The binder, a nanobody, covered a helix on its target along with the loops and strands beside it, a surface that mixed lysines and an arginine with small glycines and nonpolar side chains. The target was a YbaK/aminoacyl-tRNA synthetase-associated domain-containing protein from an unclassified member of the Microgenomates group.

Target sequence: MEGKPPSARELDKKGILYKLVSHLNSAHTAEEAAREIGLRLGQIVKSLLVEGHRHPPILVLVPGDKKIHFGKLGKILGDKSVFLCSPERTLEVTGYPVGIVTPFGLKTQLPIIIEEIVLEKDEVAVSSGTWGFEIVLSVNELKKATEAKIALFTK

Starting nanobody: DVQLVESGGGLVQPGGSLRLSCAYSGSGISDAIFDWYRQAPGKERELVAGISRNRVIGADSTNYADSVKGRFTISRDSAKNTVYLQMNSLKPEDTAVYYCNAVRWDDDEVHEYWGQGTQVTVSS

Folding the sequences together gives this model.
């Protein structure tokens, strides 16, 4: 199969409406990606792997202009010690290196939580799992595709 | 100020049962994480059992040390503002001081509280 990332093929199978948007391979940050595809930073949605000392890994989707508040996330998950996974752990669990993690085509089925503020947008971009491409879709399609729970855990 | 008061410890024969109670003086017992720890003489304090609300799944989540799994049950009674540790099939190895620990969030700050401990002695 040429030219289409595994993430996009999953979305096709699910009947999800999206656009696959190219940008320069040198755009490695959310700020650079936003600039290249013409979106605001808050419309770039980062996919981050989080776990706790007792809570198994979960994927959290956060806007590019916010940071995880680990205290709030700990309360939500019921774990005193919640942290961002290392790059090595992220690759092992998700199948994607840091920088291109996406909720689609994951190596391991993971629970997904979307930051509540993301849902205030009309349209957002997530990584495709392939450098140089973003998946742009409505927040309604993102909710549909991920079946994620919603919570407030950023600062 | 939040306080934790343990009770229910004592002397019991191997194979017996005890129920420990941890009275919580704070509000929002479901908004806190409760753990039972124990410390035997000359040993490090260790986690025994924990209960917390996992708001993603909308249910309480419990966890247990391997050494007590199947024998101990942690529970929470919101009406009595109390957390329990039901200890069945007790062994001499369970002899320790048992401590209740609570962690709660106040705005964006995390607060941790400890009880004074209650002695459990399992002796033939």
């Amino acid at each position: 199969m040429e030219g289409k990332p595994p993430s996009a093929r999953e979305l096709d199978k699910k009947g999800i409406l999206y656009k696959l948007v190219s940008h320069l391979n040198s755009a490695h940050t959310a700020e650079e990606a936003a600039r290249e595809i013409g979106l605001r930073l808050g419309q770039i949605v980062k996919s981050l792997l989080v776990e706790g000392h007792r809570h198994p890994p979960i994927l959290v989707l956060v806007p590019g202009d916010k940071k995880i508040h680990f205290g709030k996330l700990g309360k939500i998950l019921g774990d005193k010690s919640v942290f961002l996974c290392s790059p090595e752990r992220t690759l092992e669990v998700t199948g994607y290196p840091v920088g291109i993690v996406t909720p689609f085509g994951l190596k391991t089925q993971l629970p997904i939580i979307i930051e509540e503020i993301v849902l205030e947008k009309d349209e957002v971009a997530v990584s495709s799992g392939t450098w140089g491409f973003e998946i742009v879709l409505s927040v309604n399609e993102l909710k549909k595709a991920t079946e994620a729970k919603i919570a407030l855990f950023t600062k | 100020d939040v306080q934790l008061v343990e009770s229910g410890g004592g002397l019991v024969q191997p194979g017996g049962s005890l129920r420990l109670s941890c009275a919580y003086s704070g509000s929002g017992i479901s908004d806190a994480i409760f753990d039972w720890y124990r410390q035997a003489p000359g040993k490090e304090r260790e986690l025994v059992a924990g209960i917390s609300r996992n708001r993603v799944i909308g249910a309480d989540s419990t966890n247990y040390a391997d050494s007590v799994k199947g024998r101990f049950t942690i529970s929470r009674d919101s009406a009595k503002n109390t957390v329990y540790l039901q200890m069945n099939s007790l062994k001499p190895e369970d002899t320790a001081v048992y401590y209740c620990n609570a962690v709660r969030w106040d705005d964006d700050e995390v607060h941790e509280y400890w009880g004074q401990g209650t002695q459990v002695t399992v002796s033939s």

Every structure and binding effect here was computed, not measured. Residues are numbered sequentially along each chain, not by an antibody scheme.

## Round 1: position 52

The swap was serine 52 to asparagine, in the binder's CDR2 loop. Ser52 had rested on target Gly78 and hydrogen-bonded to its backbone. Predicted binding decreased, and the starting design was retained. The variant could not be placed reliably on the target. A longer side chain may not have fitted where the small hydroxyl met the backbone.

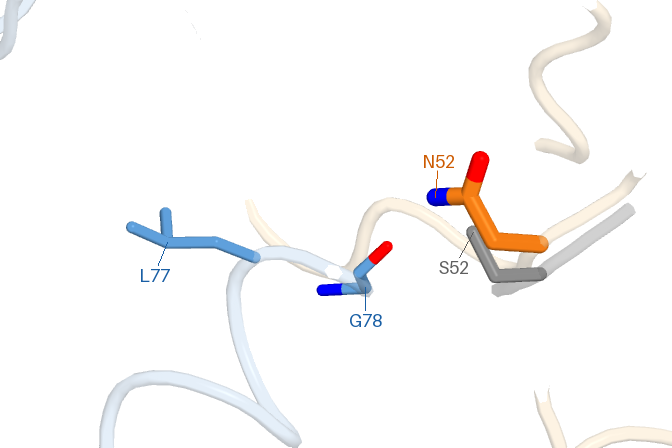
Serine 52 to asparagine near target Leu77 and Gly78, with the old side chain gray, the new one orange and target residues blue. The close-ups each come from a single predicted structure, whose polar contacts are dashed; a bond that most other predictions lack is treated as absent in the text.

## Round 2: positions 55 and 56

Two CDR2 swaps came together: arginine 55 to phenylalanine and valine 56 to isoleucine. Arg55 had lain against target Ile76, sharing a backbone hydrogen bond, with its positive charge near target Lys75. Val56 had touched target Ile113 and Lys149.

The pair made the modelled interaction stronger and was carried forward. Phe55 kept both links to Ile76, and Ile56 added Ile76 to the valine's contacts. Relief of charge repulsion and fuller nonpolar packing could each have helped.

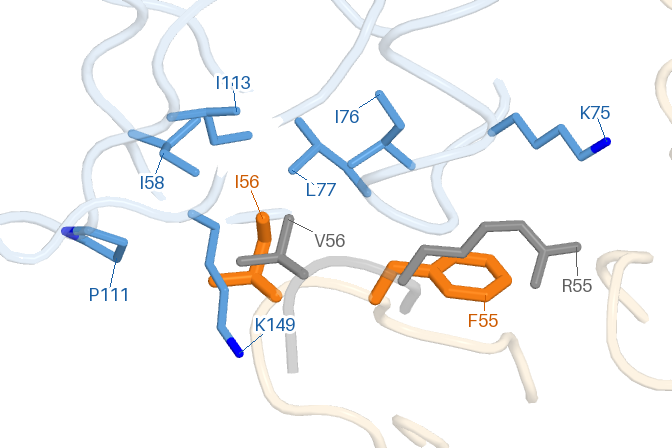
Arginine 55 to phenylalanine and valine 56 to isoleucine, with target residues including Lys75, Ile76, Ile113 and Lys149.

## Round 3: position 31

In CDR1, the swap was aspartate 31 to phenylalanine. Asp31 had only grazed target Lys75. The variant was predicted to perform worse than the best design so far and was dropped. Its placement was uncertain, and so faint an original contact explained little.

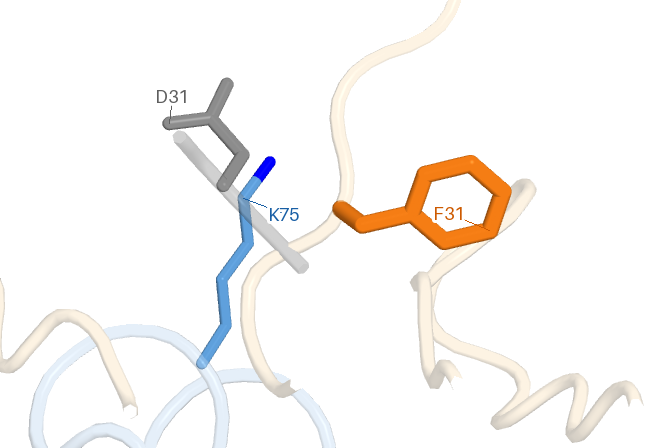
Aspartate 31 to phenylalanine, laid onto the earlier design's pose beside target Lys75.

## Round 4: positions 52 and 56

This round combined serine 52 to tyrosine with isoleucine 56 to proline. Ser52 had bonded to target Gly78, while Ile56 had met target Ile76, Ile113 and Lys149. Against the best design so far, the variant was computed to bind more weakly, and it was set aside. No dependable pose emerged. Tyrosine might have crowded Gly78 or proline might have bent CDR2, but their effects could not be separated.

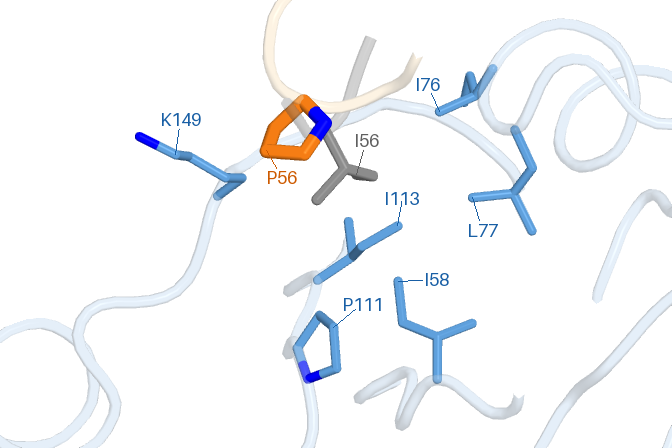
Isoleucine 56 to proline among target Ile58, Ile76, Leu77, Pro111, Ile113 and Lys149.

## Round 5: positions 54 and 103

The swaps were asparagine 54 to aspartate in CDR2 and valine 103 to alanine in CDR3. Asn54 had hydrogen-bonded to target His55, and Val103 had leaned on target Lys80.

Predicted binding was higher, and both swaps were kept. The new residues preserved those contacts, while binder Trp105 gained contact with target Asp79 and binder Glu112 with Lys80. An added negative charge may have suited this basic surface, or the smaller alanine may have let its neighbours settle closer.

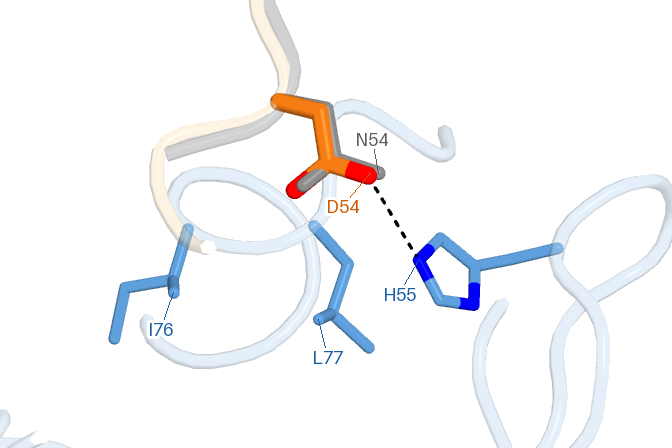
Asparagine 54 to aspartate near target His55, Ile76 and Leu77.

## Round 6: position 110

Next came valine 110 to leucine, in CDR3. Val110 had scarcely reached target Lys80. Carrying leucine, the nanobody was expected to be a stronger binder, and it became the best design so far. Leu110 lay against Lys80, probably because its extra length reached the hydrocarbon part of the lysine.

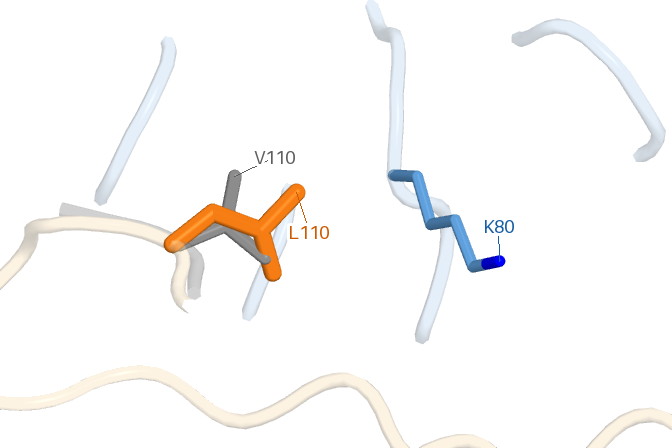
Valine 110 to leucine beside target Lys80.

## Round 7: position 35

The swap was aspartate 35 to lysine, in CDR1. Asp35 had formed salt bridges with target Arg54 and Lys80. Predicted binding decreased sharply, so aspartate stayed. The variant had no trustworthy pose, but a positive charge facing two others would likely have turned attraction into repulsion.

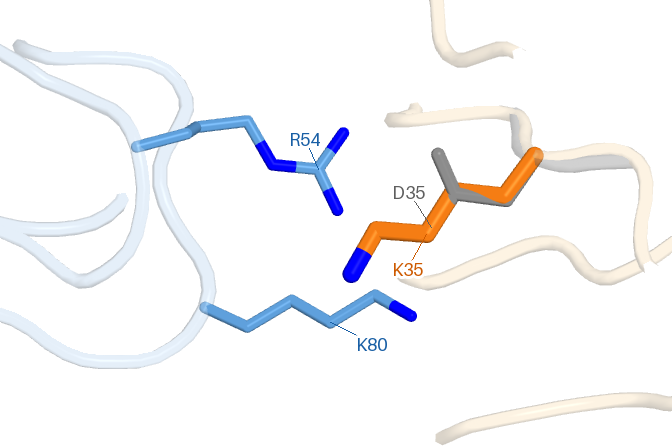
Aspartate 35 to lysine, laid onto the earlier design's pose with target Arg54 and Lys80.

## Round 8: position 31

This round tried aspartate 31 to threonine. By now binder Asp31 had no consistent contact with the target. The swap made the modelled interaction weaker and was discarded.

Thr31 made no lasting contact either. Farther away, binder Phe55 lost a contact it had acquired with target Lys149, and binder Ile56, by then against target Leu77 and Pro111, shifted to Ile76 and Lys149. Since both replacements of Asp31 fared worse, its charge may have helped at long range, though local contacts gave no explanation.

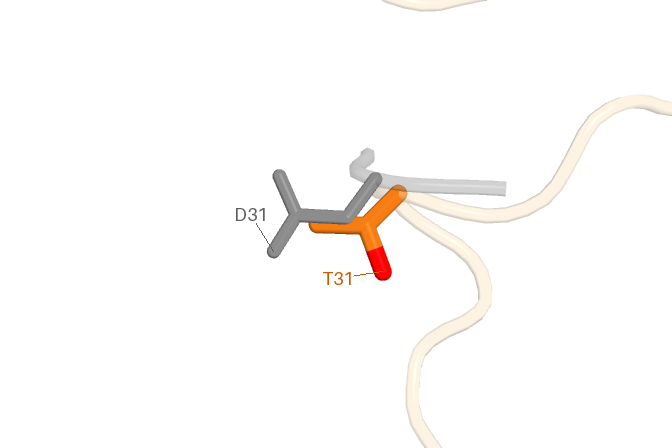
Aspartate 31 to threonine, with no target residue near enough to be drawn.

## Round 9: position 55

The swap was phenylalanine 55 to valine. Binder Phe55 had touched target Ile76 and Lys149, with a backbone hydrogen bond to Ile76. The variant was predicted to perform worse than the best design so far and was not kept. Val55 held on to Ile76 but lost Lys149, and binder Ile56 shifted as in round 8. Valine lacked a charge just as phenylalanine did, so the ring's reach seemed to matter too.

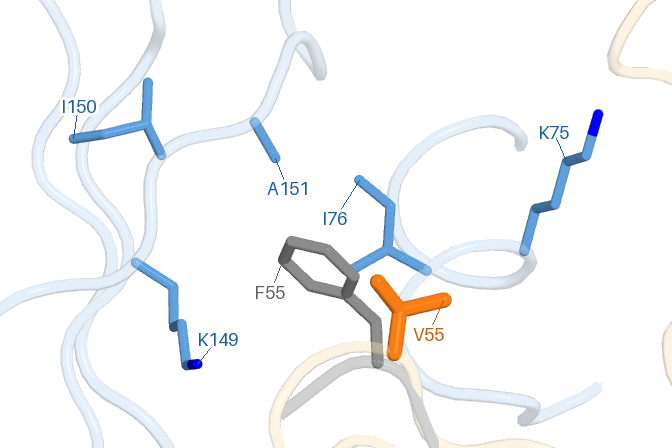
Phenylalanine 55 to valine with target Lys75, Ile76, Lys149, Ile150 and Ala151.

## Round 10: position 33

In CDR1, the swap was isoleucine 33 to asparagine. Ile33 had covered Gly78, Asp79 and Lys80 in the target loop following the helix. The variant was computed to bind far more weakly than the best design so far and was dropped.

Asn33 left that loop and hydrogen-bonded to target Arg54, binder Tyr37 bonded to Lys80, and CDR2 contacts rearranged. The new polar bonds apparently could not replace the nonpolar cover.

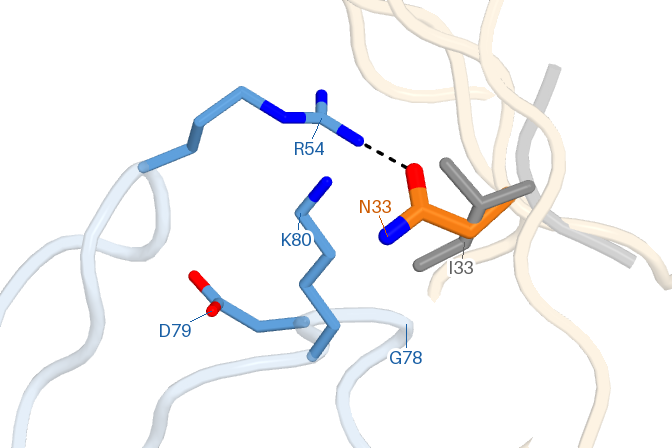
Isoleucine 33 to asparagine with target Arg54, Gly78, Asp79 and Lys80.

## Round 11: positions 54 and 105

This round paired aspartate 54 to methionine with tryptophan 105 to leucine. Binder Asp54 had hydrogen-bonded to target His55. Trp105, in CDR3, had spread over target Gly71, Gly74, Lys75 and Asp79, bonding to the Gly71 backbone.

Predicted binding was much lower, and neither swap was kept. Met54 touched target Leu77 instead, Leu105 retained only Gly74 and Lys75, and binder Phe55 lost its packing. Glycines leave a flat patch on a helix that suits a broad ring, so losing tryptophan was a plausible cause, but so was losing the His55 bond.

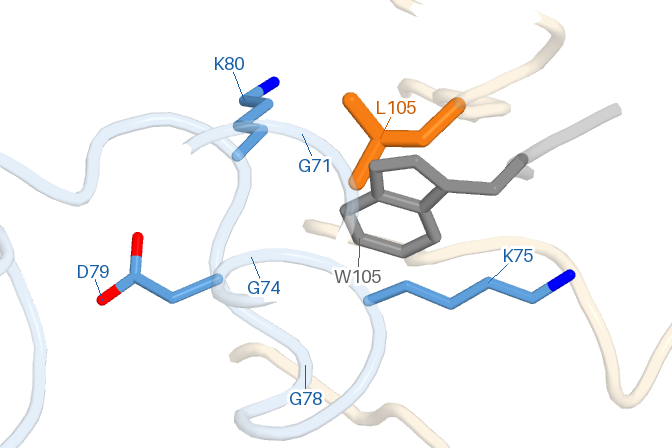
Tryptophan 105 to leucine, with target residues including Gly71, Gly74, Lys75 and Asp79.

## Round 12: positions 50 and 108

The swaps were glycine 50 to arginine in CDR2 and aspartate 108 to proline in CDR3. Gly50 had brushed target Arg54, and Asp108 had touched target His69 and Lys72. Carrying both, the nanobody was expected to be a far weaker binder, and it was set aside. Its position on the target was unresolved. Arginine could have crowded and repelled Arg54, while proline could have distorted CDR3.

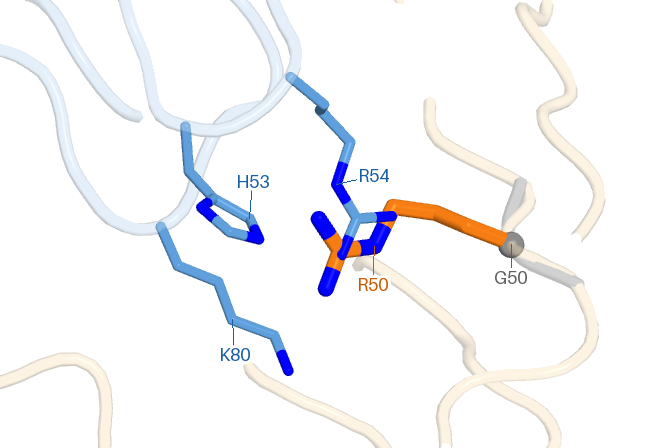
Glycine 50 to arginine, laid onto the earlier design's pose with target His53, Arg54 and Lys80.

## Round 13: position 53

In CDR2, the swap was arginine 53 to tyrosine. Arg53 had only skimmed target Ile76, Leu77 and Gly78. Predicted binding increased, and tyrosine was carried forward.

Tyr53 made equally light contact with those residues and with target Lys75, while binder Phe55 gained a backbone hydrogen bond to target Lys149. The benefit may have been indirect, through a better-seated loop or less positive charge near a basic surface.

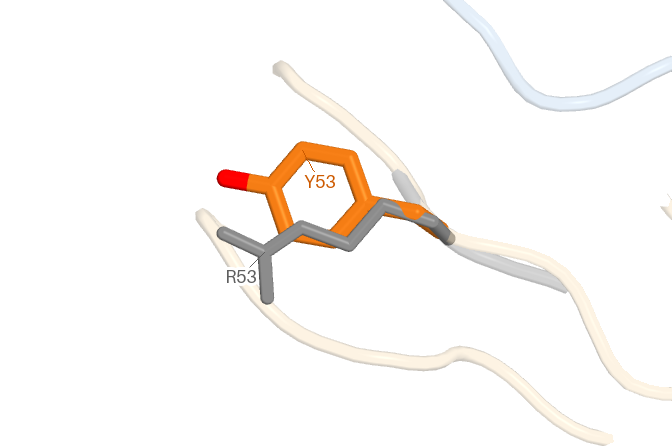
Arginine 53 to tyrosine, with no target residue near enough to be drawn.

## Round 14: positions 58 and 112

This round combined glycine 58 to tryptophan in CDR2 with glutamate 112 to tryptophan in CDR3. Gly58 had hardly met target Lys149, whereas Glu112 had lain against target Lys80 in a salt bridge. The pair made the modelled interaction much weaker and was discarded.

Trp58 reached Lys149, but Trp112 only grazed Lys80. Binder Phe55 lost its bond to Lys149 and its contact with target Ala151. The missing salt bridge, a displaced CDR2 or both could have been responsible.

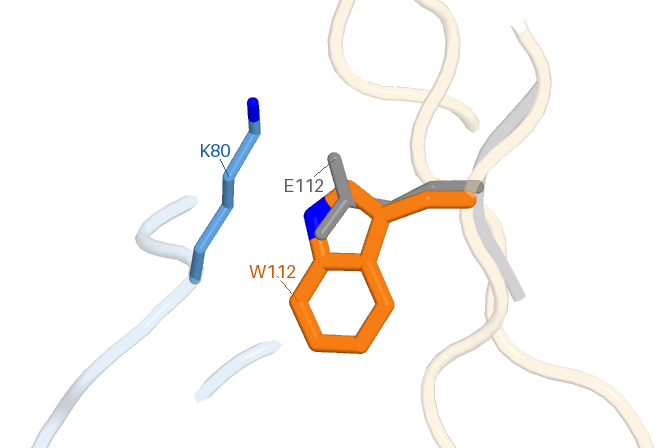
Glutamate 112 to tryptophan beside target Lys80.

## Round 15: positions 33 and 52

The swaps were isoleucine 33 to asparagine and serine 52 to phenylalanine. Binder Ile33 had covered target Gly78 through Lys80, and Ser52 had bonded to the Gly78 backbone. The variant was predicted to perform far worse than the best design so far and was dropped.

Asn33 kept only a faint contact with Gly78. Phe52 touched target Arg54 and Gly78 without the hydrogen bond. Asn33 alone had been very costly in round 10, so the share due to phenylalanine was unclear.

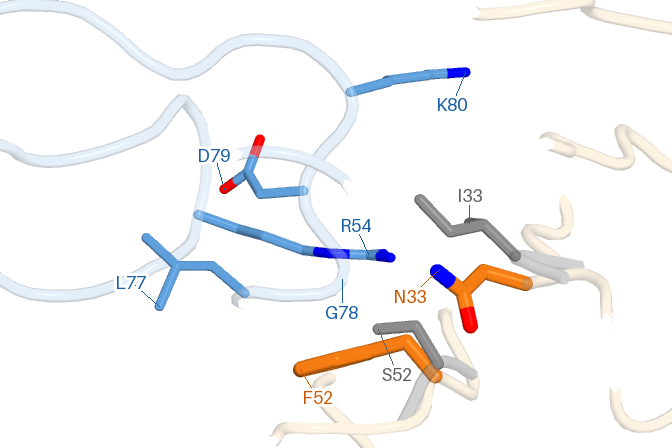
Isoleucine 33 to asparagine and serine 52 to phenylalanine, with target Arg54 and Leu77 through Lys80.

## Round 16: position 35

The swap was aspartate 35 to leucine, at the binder residue that bridged target Arg54 and Lys80. The variant was computed to bind more weakly than the best design so far, and aspartate stayed. Leu35 touched both residues without forming salt bridges, suggesting that a similar shape could not stand in for the charge.

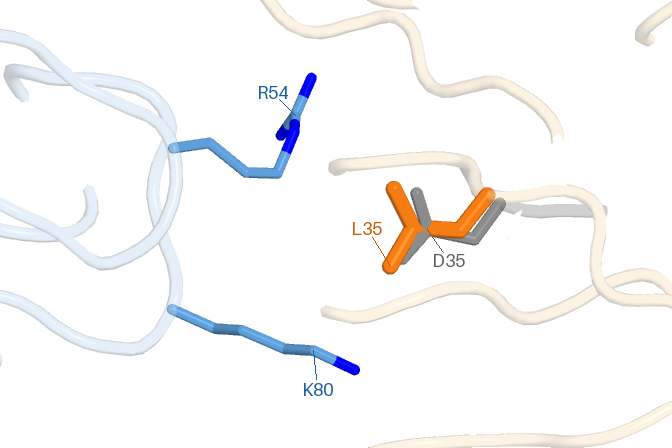
Aspartate 35 to leucine with target Arg54 and Lys80.

## Round 17: position 108

In CDR3, the swap was aspartate 108 to asparagine. Asp108 had been resting on target Lys72. Predicted binding was about steady, and the best design so far was left unchanged. Asn108 touched Lys72 and also target His69. With no salt bridge to lose, this position seemed to tolerate a neutral side chain of similar size.

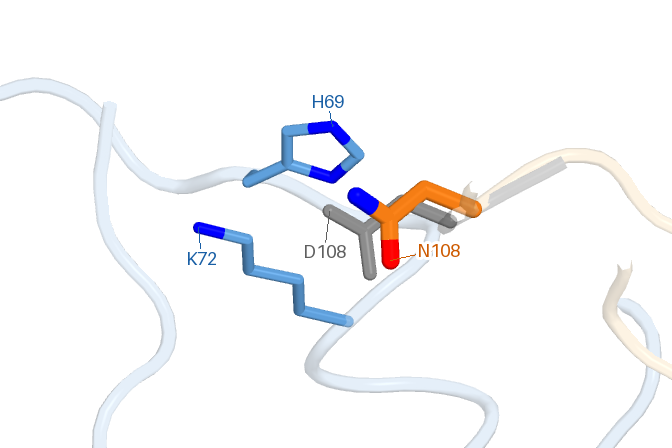
Aspartate 108 to asparagine with target His69 and Lys72.

## Round 18: position 35

The swap was aspartate 35 to tryptophan, again at the binder's salt bridges to target Arg54 and Lys80. Carrying it, the nanobody was expected to be a much weaker binder, and it was not kept. Trp35 lay against both residues, but binder Glu112 lost its packing against Lys80. Bulk on top of the lost charge may explain why tryptophan fared worse than leucine.

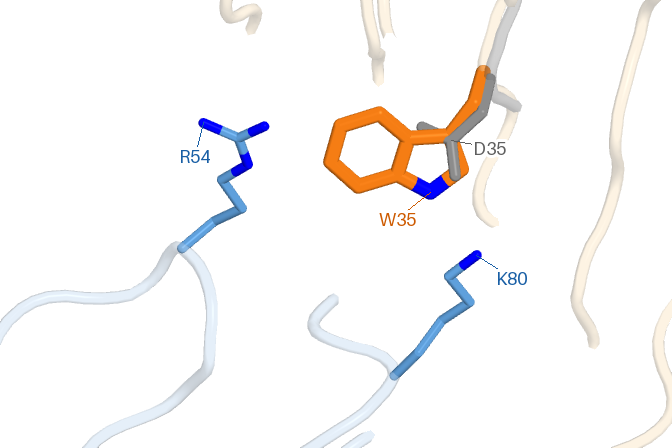
Aspartate 35 to tryptophan with target Arg54 and Lys80.

## The resulting design

The best design overall came from round 13 and was predicted to bind far better than the start, with a confidently modelled interface. It carried arginine 53 to tyrosine, asparagine 54 to aspartate, arginine 55 to phenylalanine, valine 56 to isoleucine, valine 103 to alanine and valine 110 to leucine.

Final sequence: DVQLVESGGGLVQPGGSLRLSCAYSGSGISDAIFDWYRQAPGKERELVAGISYDFIIGADSTNYADSVKGRFTISRDSAKNTVYLQMNSLKPEDTAVYYCNAARWDDDELHEYWGQGTQVTVSS

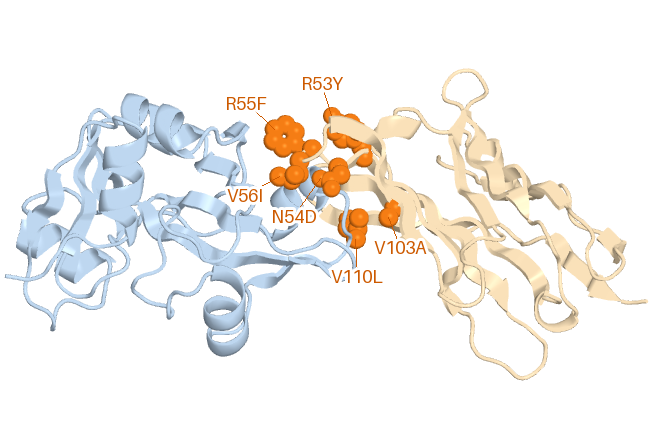
The whole final complex, with the target pale blue, the binder pale orange and side chains that differ from the start as orange spheres.

The predictions favored a binder that surrounded target Lys80. Binder Asp35 and Glu112 supplied negative charge, Asn101 a hydrogen bond, and Ile33, Ala103 and Leu110 nonpolar contact. Single swaps most clearly supported an acid at position 35, which also paired with target Arg54, a hydrophobic side chain at 33 and the reach of leucine at 110.

Elsewhere, the favored design set a small serine at 52 against the backbone of target Gly78, a hydrogen-bonding residue at 54 by target His55, and an aromatic 55 and aliphatic 56 where the helix met the strands. Trp105 covered the helix glycines, though it, like Asp54, Ile56, Ala103 and Glu112, was never tested alone.

The predictions argued against positive charge facing this basic surface, bulk at position 35, larger residues at 52 and trading nonpolar cover at 33 for hydrogen bonds. They also favored keeping Asp31, even though it made little direct contact.